The target is a bacterial PrcB C-terminal domain-containing protein, possibly a single domain of it, and the binder is a nanobody.

Target sequence: MKWGLWLAGGLLLLILAGCRDIRVRTYAQGFSFVPATGPQITVIRSAGEMERLGIDLRGIDYRHVFAVVLLMGPHDVEGFHQVIVSIKANDTRVRVVAFEQPSDKPGVDRPNRSYTVWVIPNLVYRPGAQVQAVTPDGAPFASTTLP

Starting nanobody: EVQLVESGGGLVQPGGSLRLSCAASGRTSSLDAMAWFRQAPGQEREFVAGIDIEYRVILYADSVRGRFTNSRDNSKNTLYLQMNSLRAEDTAVYYCAAIGPAENFNFQRASDYHYWGQGTLVTVSS

The two are predicted to dock like this:
């Protein structure tokens, strides 16, 4: 009811409340070998934060953008890859629908998590915005909020 | 609607340098990204370096980081790849590629690129 509060005023409030969709870019997919106990979705605002996740991705100017990283696993063997069904972002929410599939050719026996890196403009950054990963049937498996 | 033409390939000794150019023409004002890919004989096409035009991000493959510099001249719609400290394993056909307007794309995945040049051969040999 608060959303869509009738008339043009309600529509304007939805627009002002940041219901605008944002185009999202996938910049990298790979594997992190940093030890971990479970899946994680996190917000990255510096190269040092990315490096601590075990992701060597340089060239992002965090003055203009922030990154969202989904890590899945861990697995004992390399080769599970993420399938991203969808990602939707606006200034109140980032929601990822994803699952993993094993590779036909698993790699070395080395504990790892798969990752995907997305980039989103800082202009829409709102502290407290929800960041969530769910399976295709809607079950949440990782979450955080924009700090 | 977008044409890409590469130039600057050639034969060079290990440790040498080359500068590749990719001239874009046509409806270039709506491009979201431009990139270099390369393909060695018997191998799949691989990402080398790219520029996300809208978000102003420059990425490099690990194998070329620190040796190659990717840049774009907006006034000429030209993408450049300065290749320094060349090695034998850099031998490949180098392709320029571009993405038009897209909702989501993987910046490093060749199958997401809409436009491709014919390629320019780089040979690094003693």

The site centres on the target's segment from Ile22 to Ala28, which runs from a loop into a strand and presents Arg23, Arg25 and Tyr27. It also takes in the loop from Asp56 to His64 and the nonpolar strand residues Val65, Val119 and Pro121. The starting nanobody meets it mainly through CDR2 and CDR3, and is numbered sequentially along its chain. Every structure and every effect on binding described here comes from a computational model, and none has been measured.

The first mutant changes Asp52 to Ala and Tyr55 to His in CDR2, and Phe105 to Tyr in CDR3. Its predicted affinity is far lower than that of the starting design. Originally, Asp52 forms a salt bridge with target Arg25 and a hydrogen bond with Tyr27, Tyr55 rests on the target's nonpolar patch, and Phe105 lies along Arg25. The model cannot place the mutant reliably. Lost charge pairing is a plausible cause, but the edits cannot be separated.

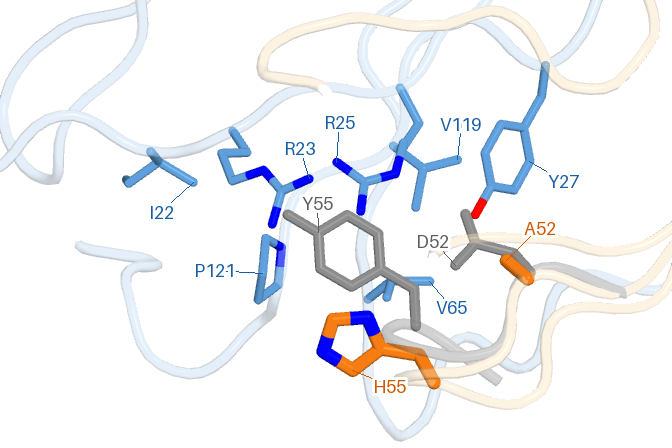
Tyr55 to His and Asp52 to Ala, overlaid on the earlier pose near target Arg25, Tyr27 and Val119, with old side chains gray, new ones orange and target residues blue. These views use one predicted model apiece and draw its polar contacts as dashes; a bond that most other predictions lack is treated as absent in the text.

The next mutant combines Glu54 to Tyr in CDR2 with Asn104 to Val and Gln108 to Val in CDR3. These edits are expected to weaken the complex greatly. Glu54 pairs with target Arg23 and Arg25, while Asn104 and Gln108 hydrogen-bond to the target backbone at Val24 and Tyr27. Tyrosine lacks the charge and valine has no polar side chain, which may explain why no dependable pose emerges.

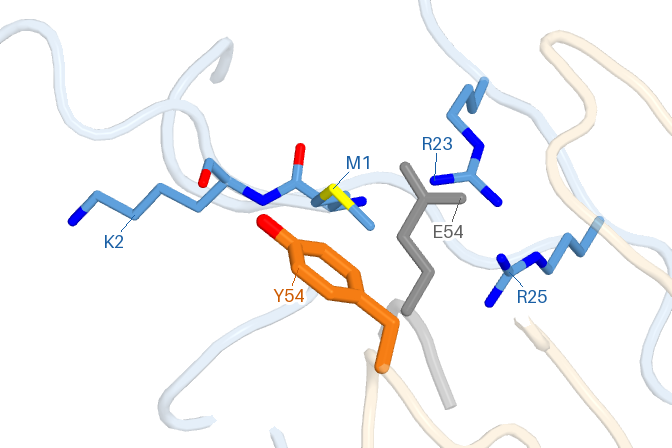
Glu54 to Tyr, with target Arg23 and Arg25.

Adding Asp32 to Thr in CDR1, Phe105 to Leu and Phe107 to Tyr should make binding tighter. Thr32 gives up the salt bridges to target Arg23 and Arg25, and only grazes the latter. Leu105 keeps the backbone pairing with target Thr26 and extends it to Val24, while Tyr107 lies against Arg25 as well as Tyr27. Elsewhere, binder Asp52 loses contact with Tyr27. A closer fit of CDR3 along the strand may outweigh these losses, although no single edit can be credited. This mutant becomes the running best.

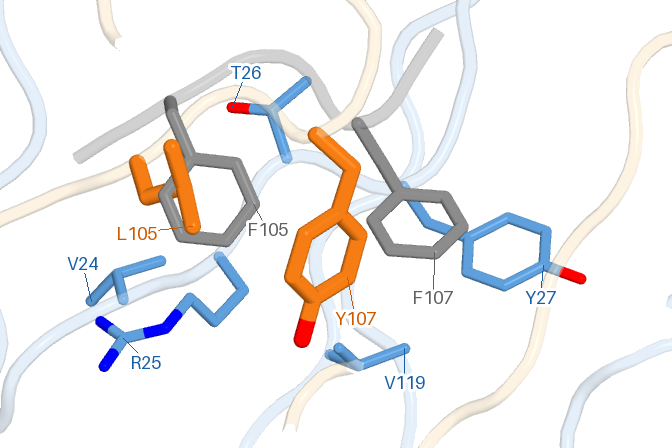
Phe105 to Leu and Phe107 to Tyr, with target Val24 to Tyr27.

With Thr32 to His, Ala102 to Val and Tyr107 to Asp, the modelled interaction is severely undermined. Thr32 and Ala102 only skim the target's arginines, whereas Tyr107 covers Arg25 and Tyr27. The mutant has no reliable pose. Losing the aromatic ring could be responsible, as could crowding by the other, larger replacements.

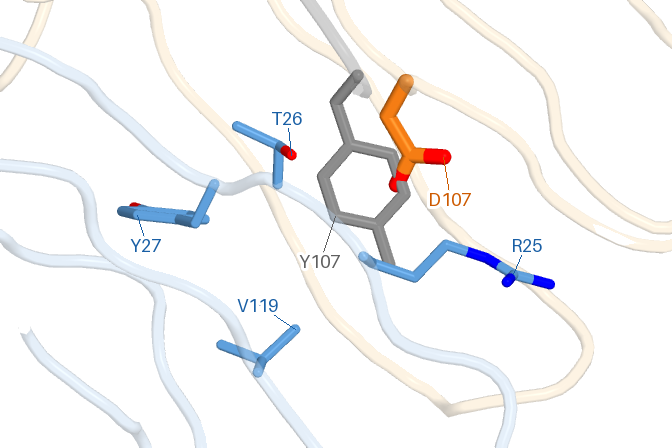
Tyr107 to Asp, with target Arg25, Thr26 and Tyr27.

The Val57 to Ala mutant, in CDR2, has a far lower predicted affinity than the running best. Alanine touches target Tyr27 just as valine does, and binder Tyr107 even gains contact with Thr26. The contacts do not explain the drop, and Val57 stays for now.

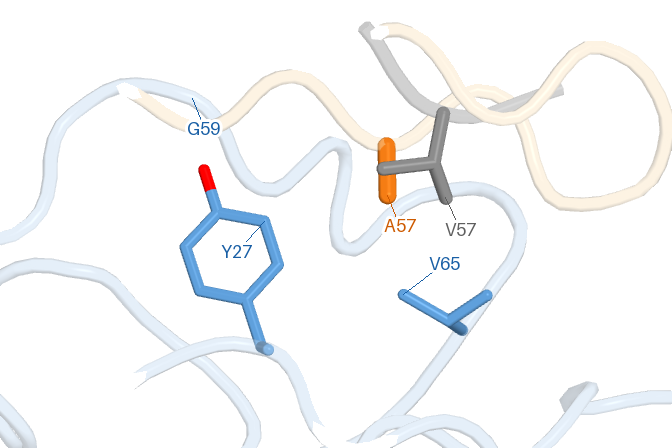
Val57 to Ala, with target Tyr27, Gly59 and Val65.

Glu103 to Gly, in CDR3, is expected to leave the complex about as strong as before. Glu103 pairs with target Val24 through its backbone, and the glycine backbone bonds to Arg25 instead. The side chain therefore seems to contribute little, and the edit is not carried forward.

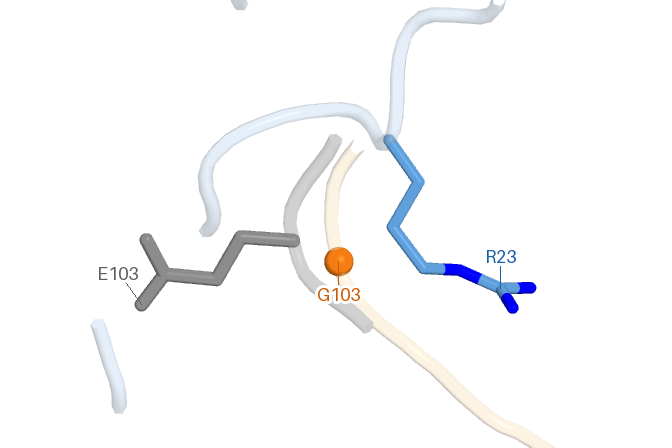
Glu103 to Gly, with target Arg23.

Changing Glu54 to Asn should make binding much weaker. In the running best, Glu54 forms a salt bridge with target Arg25, and without it the model finds no convincing arrangement. Asparagine is neutral and shorter, so charge, reach or both probably matter. This agrees with the earlier mutant that carried tyrosine here.

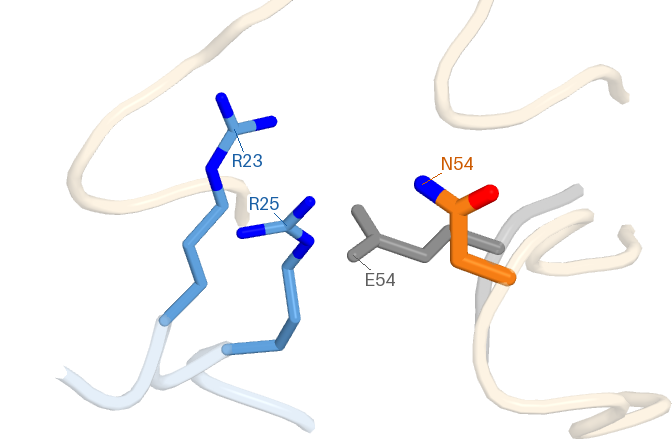
Glu54 to Asn, with target Arg23 and Arg25.

With Asn104 to Asp, the predicted interaction is reinforced. The hydrogen bond to the backbone of target Val24 persists, and aspartate also nestles against that residue. A negative charge of nearly the same shape may suit this arginine-rich segment, although no new salt bridge appears. The edit joins the running best.

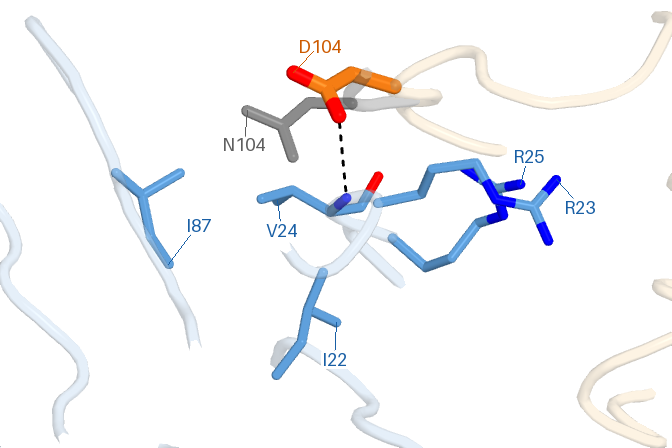
Asn104 to Asp, with target Arg23, Val24 and Arg25.

For Leu105 to Asn, computed affinity falls far below that of the running best. Leu105 pairs with the backbone of target Val24 and Thr26 while its side chain lies along Arg25. Asparagine could in principle make the same backbone bonds, yet the mutant cannot be placed with confidence. Nonpolar contact with the arginine's aliphatic stem, which phenylalanine can also supply, may hold this stretch in register.

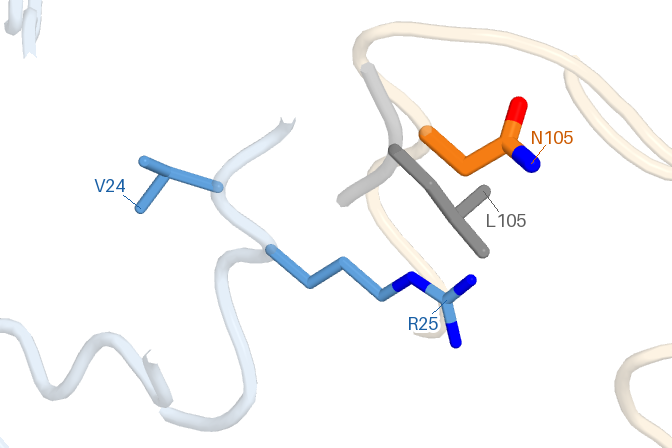
Leu105 to Asn, with target Val24 and Arg25.

Arg56 to Gln, in CDR2, is expected to weaken the complex. Glutamine retains arginine's contact with target His64 and adds a hydrogen bond to it. However, binder Asp104 and Leu105 both lose their hold on target Val24. The local gain seems to come at the expense of the CDR3 pairing, so Arg56 is kept.

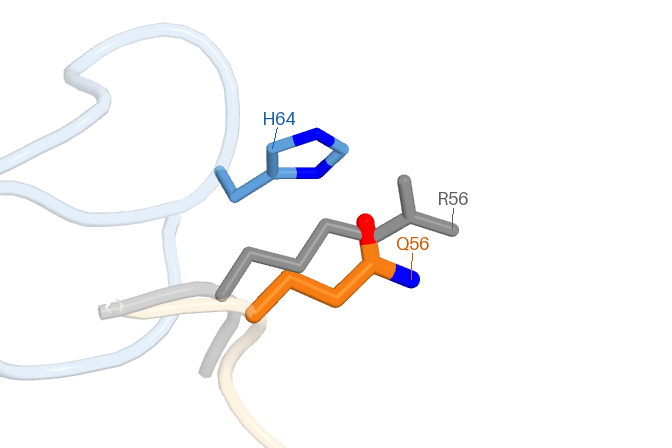
Arg56 to Gln, with target His64.

Adding Val57 to Ala to the running best, which now carries Asp104, should make binding tighter. The residue trades contact with target Tyr27 for Val65. Binder Ile58 switches its backbone pairing from target Gly59 to Asp61, and binder Leu59 and Glu54 gain contact with Ile60 and Arg23, respectively. Binder Tyr55 leaves target Val119, and Tyr107 leaves Tyr27. The smaller side chain may let CDR2 settle differently, but the same edit fared badly alongside Asn104, so any benefit appears to depend on context. Ala57 is carried forward.

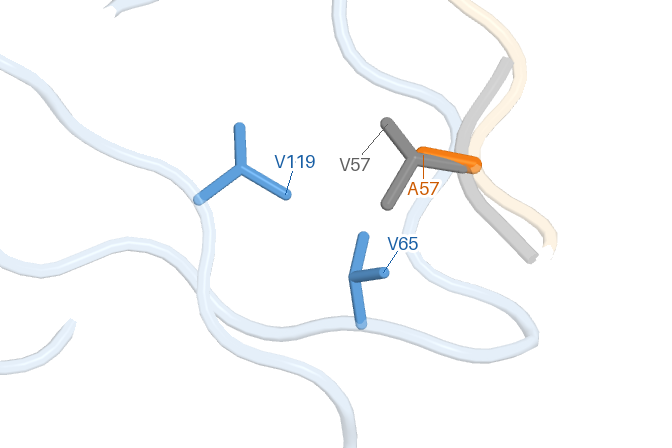
Val57 to Ala, with the previous binder overlaid on the new pose near target Val65 and Val119.

With Leu59 to Phe, in CDR2, the modelled interaction is strongly undermined. The ring keeps leucine's contacts with target Tyr27 and Ile60 and also reaches Val119. Meanwhile the binder loses the contacts of Glu54 with Arg23, Ala57 with Val65 and Ile58 with the Asp61 backbone. The extra bulk probably pushes CDR2 out of its seat.

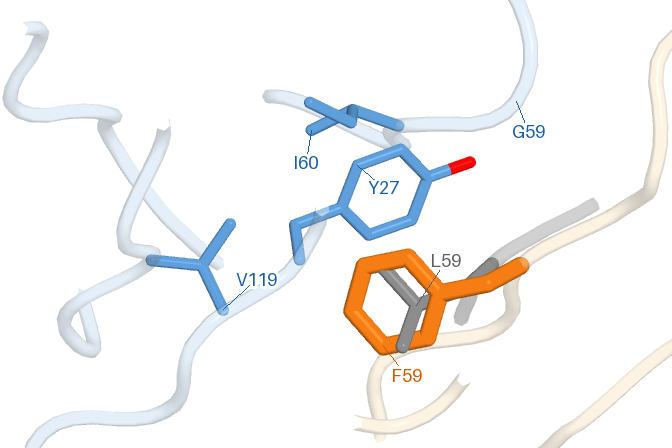
Leu59 to Phe, with target Tyr27, Ile60 and Val119.

The Tyr55 to Lys mutant has a much lower predicted affinity than the running best. Tyr55 hydrogen-bonds to the backbone of target Arg23 and rests against Arg25 and Pro121. Lysine removes the ring and brings positive charge close to the arginines, and either change could account for the absence of a trustworthy pose.

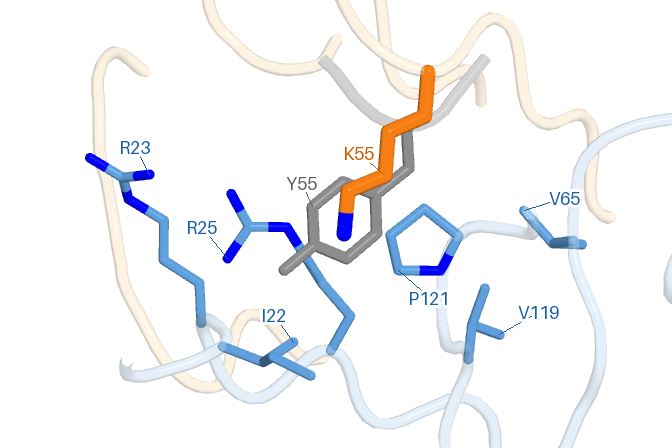
Tyr55 to Lys, overlaid on the earlier pose near target Arg23, Arg25 and Pro121.

Tyr107 to Trp is expected to weaken the complex greatly. Tryptophan preserves the backbone pairing with target Thr26 and the contact with Arg25, but leans on Tyr27 in place of Thr26 and Val119. Binder Tyr55 shifts from target Arg23 and Arg25 to Leu123, and Ala57 loses Val65. The larger ring seems to displace CDR2, and a new hydrogen bond from binder Thr32 to Arg25 does not compensate.

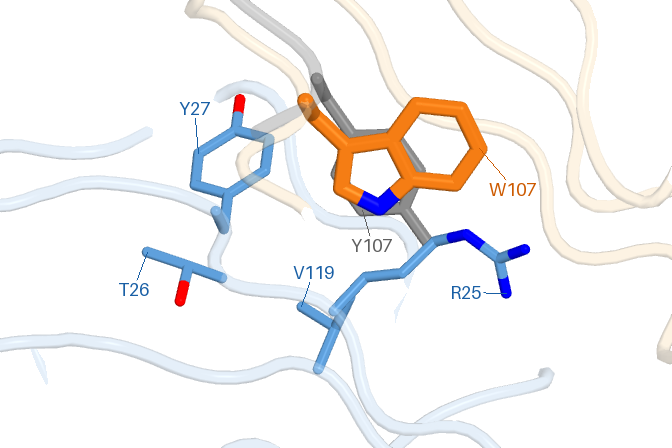
Tyr107 to Trp, with target Arg25, Thr26, Tyr27 and Val119.

Introducing Leu59 to Gln, Leu105 to Asp and Tyr107 to Thr together should make binding far weaker. The original side chains cover target Tyr27, Ile60, Arg25 and Val119, and their polar replacements yield no credible pose. Loss of nonpolar surface is the likely reason, though each edit's share is unknown.

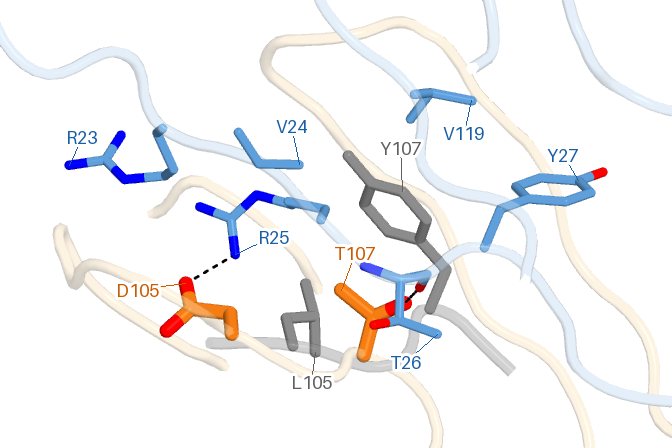
Leu105 to Asp and Tyr107 to Thr, with target Arg23 to Tyr27 and Val119.

The best design overall carries Asp32 to Thr, Val57 to Ala, Asn104 to Asp, Phe105 to Leu and Phe107 to Tyr. Its interface is modelled with confidence, and it is predicted to bind far better than the starting nanobody.

Final sequence: EVQLVESGGGLVQPGGSLRLSCAASGRTSSLTAMAWFRQAPGQEREFVAGIDIEYRAILYADSVRGRFTNSRDNSKNTLYLQMNSLRAEDTAVYYCAAIGPAEDLNYQRASDYHYWGQGTLVTVSS

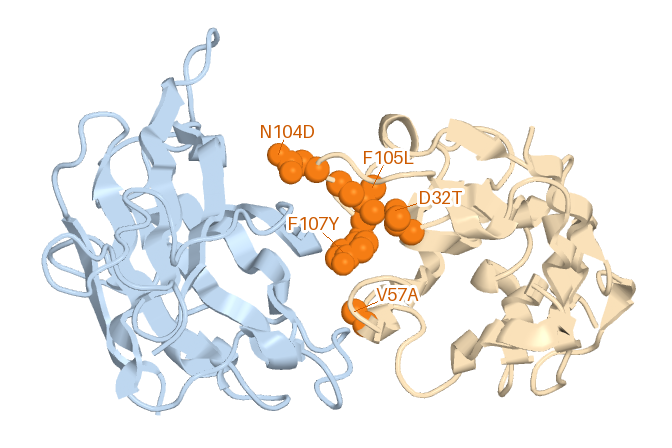
The final complex, with the target pale blue, the binder pale orange and side chains that differ from the start as orange spheres.

The predictions favor a binder whose CDR3 backbone pairs with target Val24 and Thr26 while CDR2 acids meet the target's arginines. Glu54 has the clearest support among these acids, with Asp52 also bridging to Arg25, whereas the CDR1 acid can be spared. Along CDR3, the model prefers aspartate at 104, nonpolar leucine at 105 and an aromatic ring no larger than tyrosine at 107. In CDR2 it prefers tyrosine at 55, arginine at 56 and leucine at 59, with alanine at 57 helping only in the Asp104 background. It disfavors neutral residues at 54, lysine at 55, polar residues at 105 and added bulk at 59 or 107. An added contact is of little predicted value when it comes with the loss of others across the interface.